The target is a W2 domain-containing protein from Acrobeloides nanus.

Target sequence: MDNVAKNVFASFLALPPVEKGLSGFKKLCKEWTLIWTNYYKPPQSQTQMLHAIEERAAEISSFQKIVPNIIHFLFNDVDVLNEDVILDWYDNLPEDSPLKELVKPVIEWLREDSDDEDSDEEDSDKEN

Starting minibinder sequence: MSKDTKKRNYELLLYVLTKIALAEGMDDDENEEYVKALKKIAKSILEAAGMSIEEIKEFIKENNPEMAERLIKILEEIKKQ

Predicted complex (target, then binder):
Amino acid sequence: MDNVAKNVFASFLALPPVEKGLSGFKKLCKEWTLIWTNYYKPPQSQTQMLHAIEERAAEISSFQKIVPNIIHFLFNDVDVLNEDVILDWYDNLPEDSPLKELVKPVIEWLREDSDDEDSDEEDSDKEN
Amino acid sequence: MSKDTKKRNYELLLYVLTKIALAEGMDDDENEEYVKALKKIAKSILEAAGMSIEEIKEFIKENNPEMAERLIKILEEIKKQ
């Protein structure tokens, strides 16, 4: 059974800077930049990342509180999580999961941002 | 899965081994737990990906020759555990 992406991200979340909260998580993500773009591009790897987040949130309350911000950061700043993967994961969360209510504002933001985003644009590949 | 996946796992392992080597060079007690956690990640990659140790060693030598001896030593320590 191939759970490498889940196990790697679960171990990443256990690194000491993450215990300091969102700022520690963000700093750690910037130090590991190449892994997100090189390893987690497949949707299956992204789903495993979300499963690792889900499992840790079930065990650690202080981590659960920042899950909405973590998902937002992974989507918006790190650009590792695709919208379709996040939405599918949300739709499959159990109704009694505390994450269902907690992440709902991020899900609504994703759906509205997608509606505002034109599929085609001018400022294309350019900038850098 | 494919050989692209296999190569990505080798690159990930090399990256983690390099971080271990750099962290072990620091004399800071907090690094000891960080190094432990990194070694768990490396071991997880080794076990899940079913990697050939000889292929990994060659990959390390080709991609980070300056640190290869040190990285291979760390790899062998992790495999013993």

All structures and binding effects described here are predicted by computation, and none has been measured in the laboratory.

## Variant 1: R8H and L12Q

R8H and L12Q both alter helix 1 of the binder. The starting design has no reliable pose on the target, so neither old residue can be assigned a contact.

The variant ranks lower, and the starting sequence remains the working design. The pose is still uncertain, leaving no contacts to explain the difference.

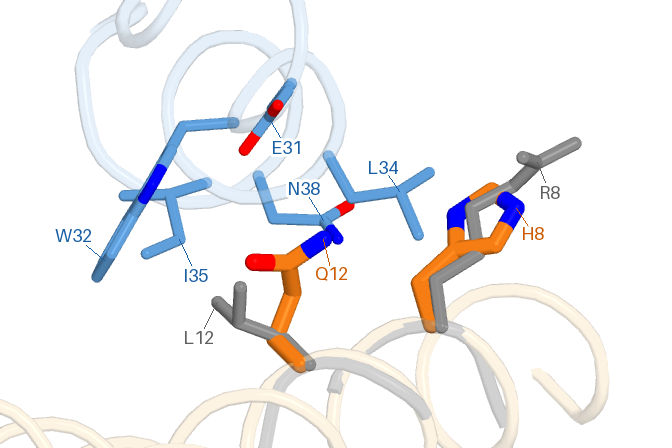
R8H and L12Q near target W32, I35 and N38, with the old binder laid onto the new pose, old side chains in gray, new ones in orange and target residues in blue. The close-ups each come from a single predicted structure, whose polar contacts are dashed; a bond that most other predictions lack is treated as absent in the text.

## Variant 2: Y15F and I41L

Y15F removes a hydroxyl from an aromatic ring in binder helix 1, and I41L moves the branch point of an aliphatic side chain in helix 2. The contacts of both old residues are unknown.

The result is a large predicted gain, and both substitutions enter the working design. A defined pose emerges, with binder F15 against target W32 and I35, and binder L41 against target V8, S11 and W32. Phenylalanine may suit this nonpolar surface because it has no hydroxyl to bury, while leucine favors a helix and may fit better beside the tryptophan. The share due to each is unknown.

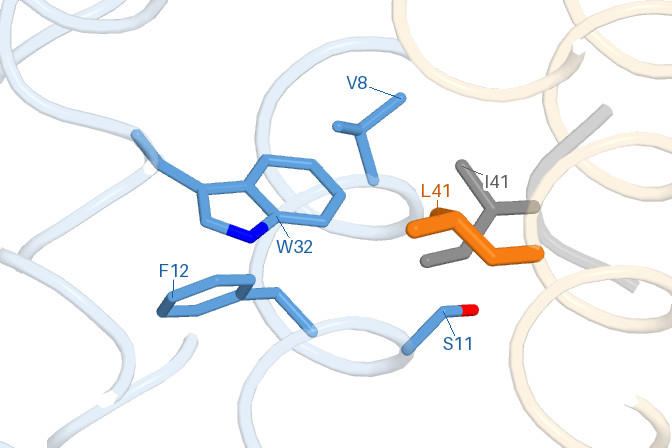
I41L with target V8, S11, F12 and W32.

## Variant 3: A37K and L38I

A37K and L38I change neighbors in binder helix 2. A37 rests on target L15, and L38 lies against target L15 and W32.

This variant ranks far lower and is set aside. Binder K37 hydrogen-bonds to the backbone of target A14 and touches target P16, and I38 keeps target W32, but neither holds target L15. Helix 1 contacts also shift: binder L12 trades target W36 for I35, and binder E11 loses its hydrogen bond to target N38. A long lysine and a β-branched isoleucine may fit poorly around target L15, disturbing the wider interface.

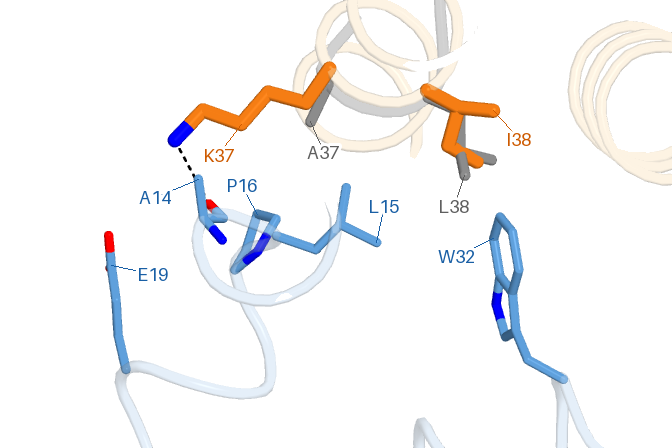
A37K and L38I with target A14, L15, P16 and W32.

## Variant 4: N9H and S44V

N9H replaces a binder helix 1 asparagine that both touches and hydrogen-bonds to target Y39. S44V replaces a helix 2 serine that only grazes target N7 and S11.

The variant is predicted to bind much more tightly and becomes the working design. Binder H9 retains both interactions with target Y39 and also reaches target V4. Binder V44 settles against target N7 and V8, and binder Y34 picks up target L15. The pair probably helps by adding packing along the target's first helix without giving up the hydrogen bond, though the two effects cannot be separated.

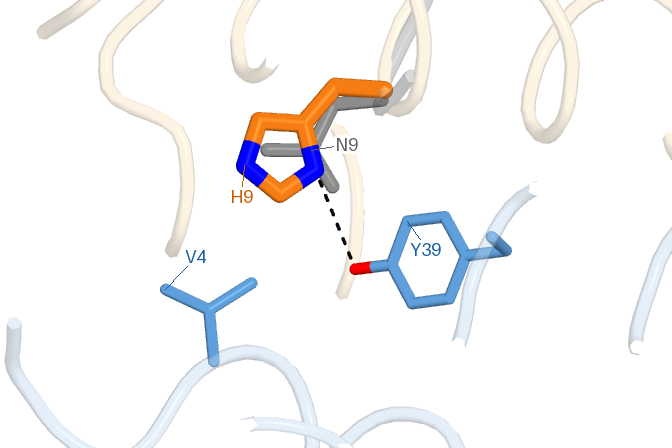
N9H with target V4 and Y39.

## Variant 5: R8K and K19R

R8K and K19R exchange the basic residues of binder helix 1. R8 hydrogen-bonds to the backbone of target N38 and lies on target Y39 and P42, while K19 forms a salt bridge with target E31.

A predicted loss follows, and the working design is unchanged. Binder K8 merely brushes target N38, Y39, K41 and P42, and R19 has only slight contact with target E31. Binder L12 adds target I35. Since charge is conserved at both positions, side-chain shape and reach are the likely cause.

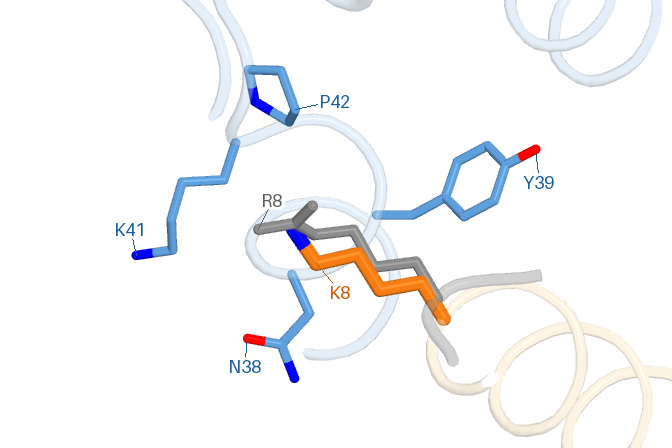
R8K with target N38, Y39, K41 and P42.

## Variant 6: R8H and F15I

R8H shortens the binder side chain that spans target N38, Y39 and P42. F15I removes the ring that covers target W32 and I35.

Predicted binding is much weaker, and neither substitution is kept. The variant has no dependable pose, so its contacts cannot be read. Histidine lacks the reach of arginine and isoleucine the broad face of phenylalanine, which may weaken two supports of helix 1 at once.

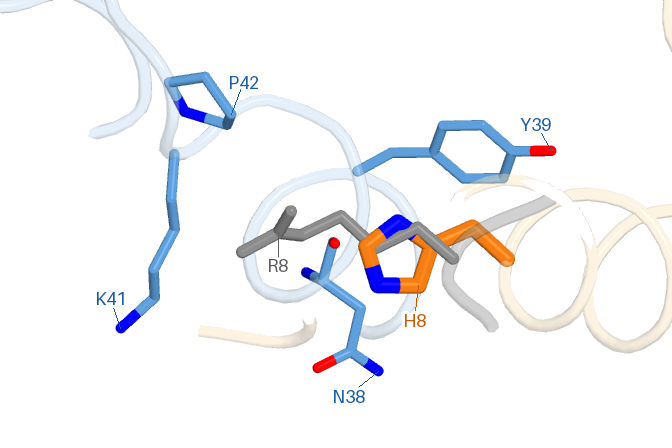
R8H with target N38, Y39, K41 and P42.

## Variant 7: R8E and F15I

R8E reverses the charge of the binder residue bonded to the backbone of target N38. F15I again replaces the ring on target W32 and I35.

The predicted loss is large, so the working design stands. Binder E8 keeps only target Y39, and I15 only target I35. Binder L12 moves from target W36 to I35, and binder K19 now touches target W32, while binder E11 loses its bond to target N38. Glutamate cannot donate a hydrogen bond to a backbone carbonyl as arginine can, and this may compound the loss of aromatic packing.

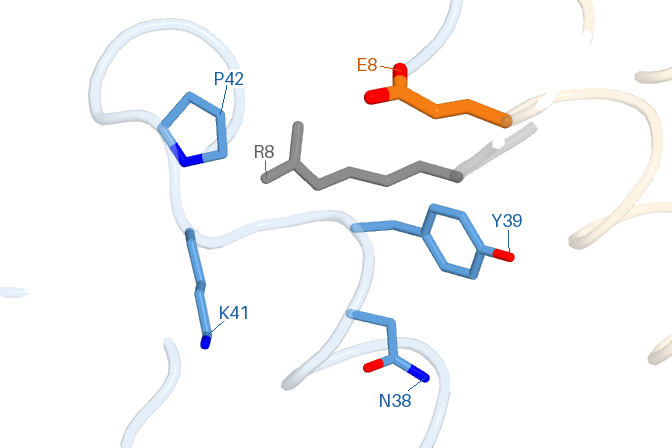
R8E with target N38, Y39, K41 and P42.

## Variant 8: R8F and V16W

R8F and V16W place aromatic residues in binder helix 1. R8 contacts target N38, Y39 and P42, and the compact V16 sits against target W32.

The variant falls far below the working design in rank and is dropped. No trustworthy pose is found. Phenylalanine cannot supply the arginine's hydrogen bond, and tryptophan may be too bulky beside target W32, but there are no contacts to confirm either explanation.

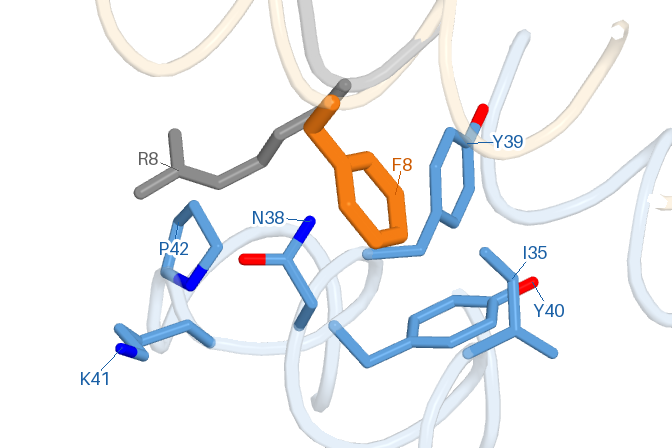
R8F near target N38, Y39 and P42, with the variant laid onto the earlier design's pose.

## Variant 9: R8N and F15M

R8N puts a short amide where the binder's arginine reaches target N38, Y39 and P42. F15M puts a flexible chain where its ring meets target W32 and I35.

This pair is predicted to bind far more weakly and is not retained. Binder M15 still touches both target residues, but N8 holds only target Y39. The bonds from binder E11 to target N38 and from binder K19 to target E31 disappear, as does the packing of binder L12 on target W36. New contacts, including binder I45 on target V8, evidently do not compensate. Asparagine is probably too short, and methionine may position the helix less firmly than a ring.

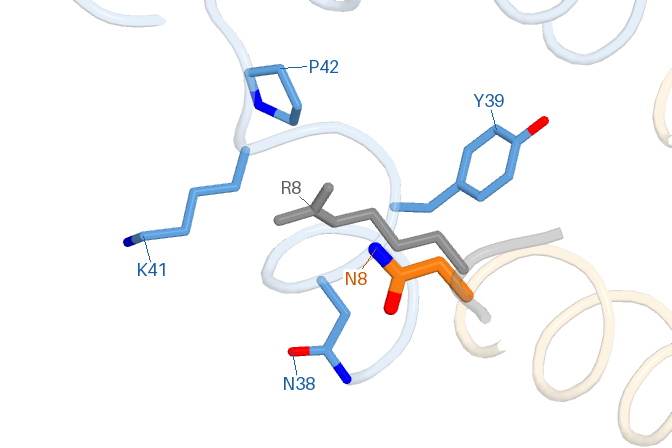
R8N with target N38, Y39, K41 and P42.

## Variant 10: A37G and K57Y

A37G removes the methyl group that binder helix 2 places on target L15. K57Y changes a helix 3 residue with no persistent target contact.

The variant ranks higher, and both substitutions are carried forward. Binder G37 scarcely meets target L15, and Y57 makes no lasting contact. Binder L41 exchanges target V8 for F12, and binder Y34 loses target P17. Glycine may let helix 2 settle differently, but the contacts do not clearly explain the predicted gain or show which substitution provides it.

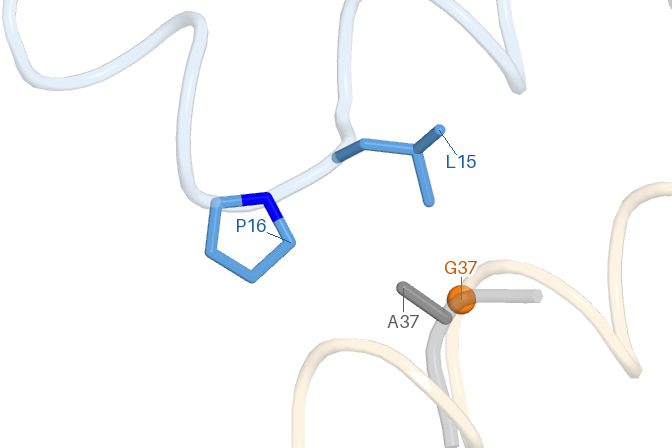
A37G with target L15 and P16.

## Variant 11: M1P and D27G

M1P and D27G alter the binder's N-terminus and the loop after helix 1. Neither old residue touches the target consistently.

The rank is essentially unchanged, and the working design stays as it is. The new residues also lack stable contacts, as expected for tolerant positions outside the interface.

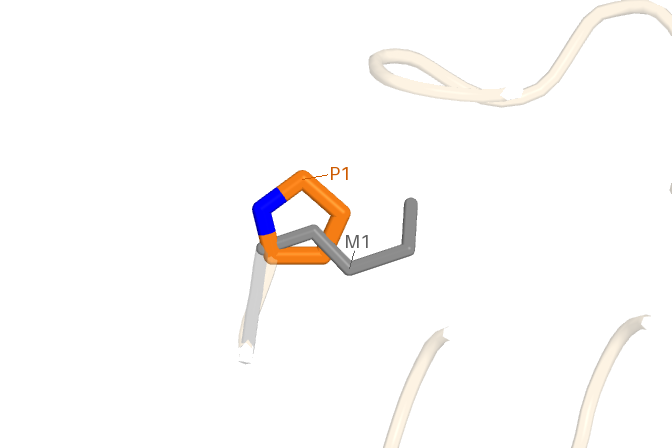
M1P, with no target residue close enough to be drawn.

## Variant 12: R8K and L12S

R8K revisits the binder arginine on target N38, Y39 and P42. L12S shrinks a helix 1 leucine that nestles among target V8, W36 and Y39.

The variant is predicted to bind more weakly and is discarded. Binder K8 touches target N38 and bonds to it through the backbone, but gives up target Y39 and P42. Binder S12 hydrogen-bonds to target N38 and keeps target Y39, losing V8 and W36, and binder H9 loses target V4. The new polar interactions, and some added packing by binder F15 and Y34, apparently cannot replace the lost hydrophobic contact.

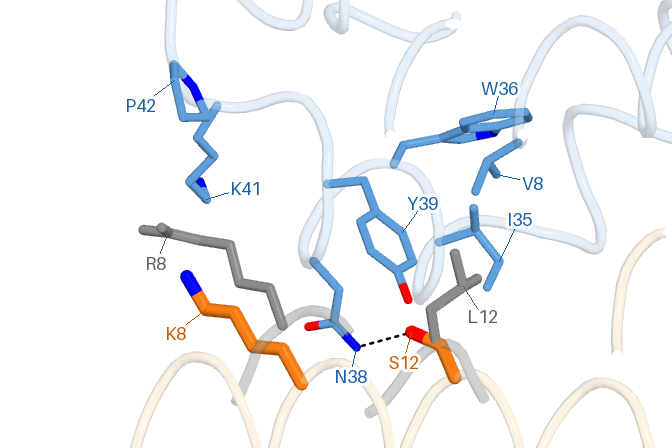
R8K and L12S with target V8, W36, N38, Y39 and P42.

## Variant 13: H9F and V16Y

H9F replaces the binder histidine that touches target V4 and hydrogen-bonds to target Y39. V16Y enlarges the valine against target W32.

A large predicted loss rules out the pair, and the pose becomes uncertain. Phenylalanine cannot make the histidine's hydrogen bond. This is also the second aromatic residue at binder position 16 to accompany an unresolved pose, which suggests limited room there, although neither was tested alone.

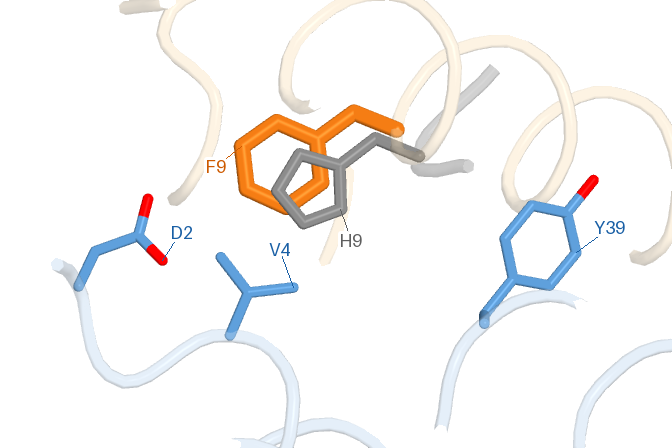
H9F with target D2, V4 and Y39.

## Variant 14: E11Q and F15V

E11Q neutralizes the binder helix 1 glutamate that hydrogen-bonds to target N38. F15V reduces the side chain on target W32 and I35.

The variant ranks lower and is not adopted. Binder Q11 preserves the hydrogen bond, whereas V15 has no sustained target contact. Binder K19 trades its salt bridge with target E31 for a bond to that residue's backbone. Valine seems too small to reach the hydrophobic surface, though E11Q may also contribute.

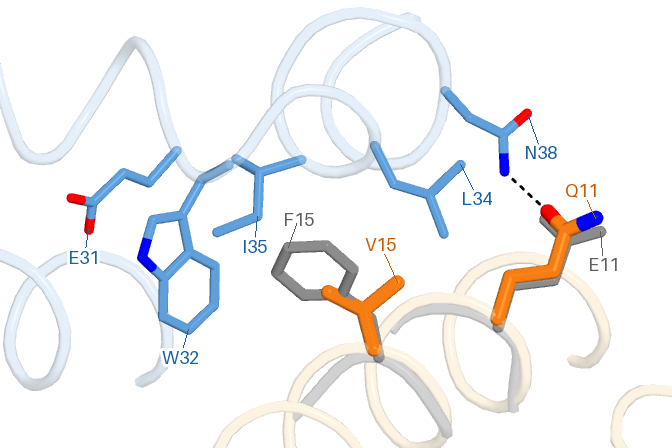
E11Q and F15V with target E31, W32, I35 and N38.

## Variant 15: E33T and L38H

E33T and L38H both lie in binder helix 2. E33 only skims target P16, while L38 bridges target L15 and W32.

The predicted loss is severe, and the working design is retained. The variant cannot be placed on the target with confidence. A polar histidine between two hydrophobic target residues is the more plausible cause, given how little E33 touches, but it is not tested separately.

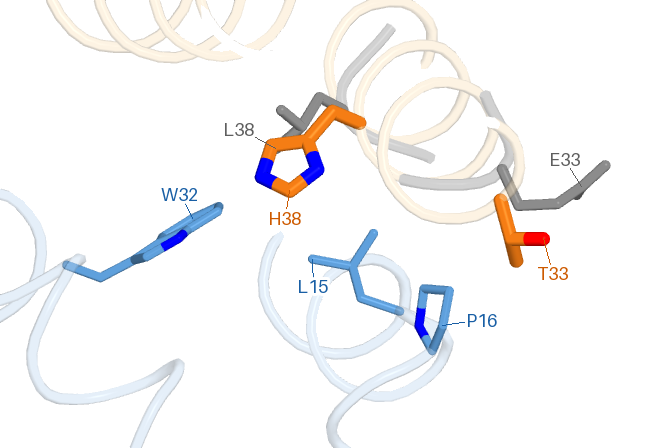
E33T and L38H with target L15, P16 and W32.

## Variant 16: E11Q and L12Y

E11Q again changes the binder's hydrogen-bond partner for target N38. L12Y enlarges the residue among target V8, W36 and Y39.

Weaker binding is predicted, and neither change is carried forward. Binder Q11 keeps its bond, and Y12 spreads over target V8, W32, I35 and Y39 but misses W36. The salt bridge between binder K19 and target E31 is lost, binder L41 shifts from target F12 to V8, and binder Y34 gains target P17 and L28. The larger ring may displace the helices. However, both variants containing E11Q lose the salt bridge, so that substitution cannot be assumed harmless.

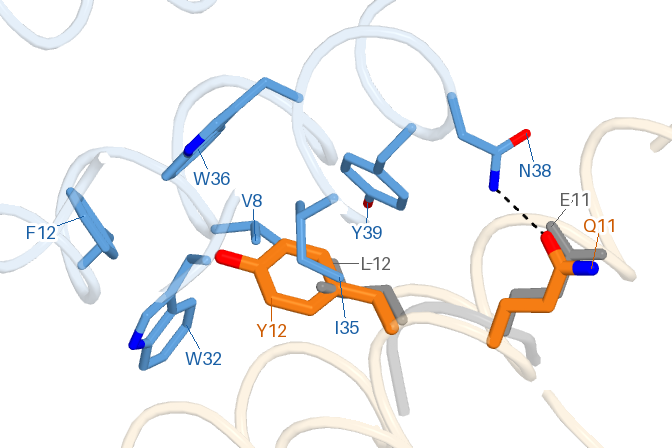
E11Q and L12Y with target V8, W32, I35, W36, N38 and Y39.

## Variant 17: L12Q and A48N

L12Q makes the binder residue on target V8, W36 and Y39 polar. A48N changes an alanine in the loop after helix 2 that touches target V4.

This variant ranks much lower and is left behind. Binder Q12 contacts only target I35, and N48 leaves target V4 to touch and hydrogen-bond to target N7. As with serine at position 12, a new hydrogen bond in the variant appears to be poor compensation for lost nonpolar packing.

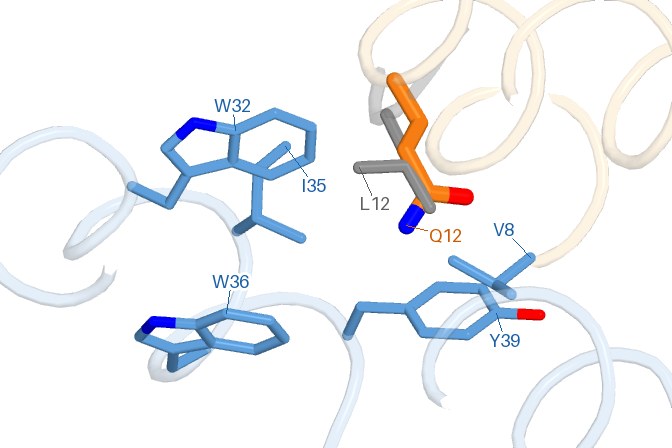
L12Q with target V8, W32, I35, W36 and Y39.

## The resulting design

The best design overall is variant 10, which carries N9H, Y15F, A37G, I41L, S44V and K57Y. It ranks far above the starting design and has a confidently predicted interface.

Final minibinder sequence: MSKDTKKRHYELLLFVLTKIALAEGMDDDENEEYVKGLKKLAKVILEAAGMSIEEIYEFIKENNPEMAERLIKILEEIKKQ

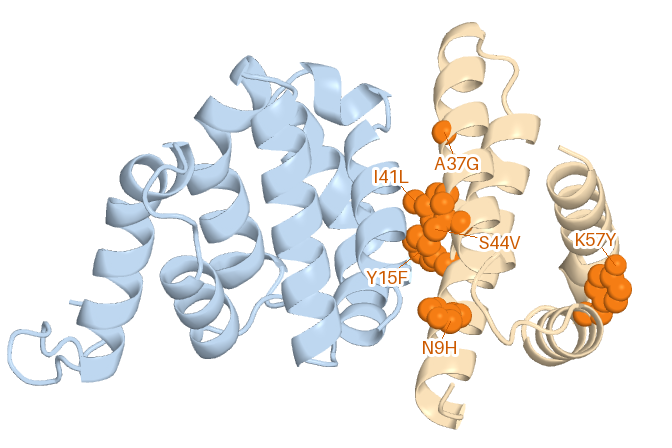
The whole final complex, with the target in pale blue, the binder in pale orange and side chains that differ from the start as orange spheres.

## What the predictions favor

The predictions favor two binder helices presenting closely fitted hydrophobic side chains around target W32. Binder F15, V16, L38 and L41 all meet this tryptophan, with F15 extending to target I35, L38 to target L15, and L41 to target S11 and F12. Binder L12 covers target V8, W36 and Y39. At the edges, binder Y34 rests on target L15 and P16, V44 on target N7 and V8, and A48 on target V4.

Polar residues on helix 1 border this core. The favored arrangement has a long arginine at binder position 8 to reach the backbone of target N38 and lie over Y39 and P42. It also has histidine at 9 bonding to target Y39, glutamate at 11 bonding to target N38, and lysine at 19 pairing with target E31.

Because substitutions came in pairs, preferences at single positions remain inferences. The predictions disfavor replacing binder R8, even with lysine, or exchanging F15 for an aliphatic residue. They also argue against polar or larger residues at 12, aromatic bulk at 16, isoleucine or histidine at 38, and lysine at 37, where the best design has glycine. Added hydrogen bonds are not favored when they come at the expense of the hydrophobic fit.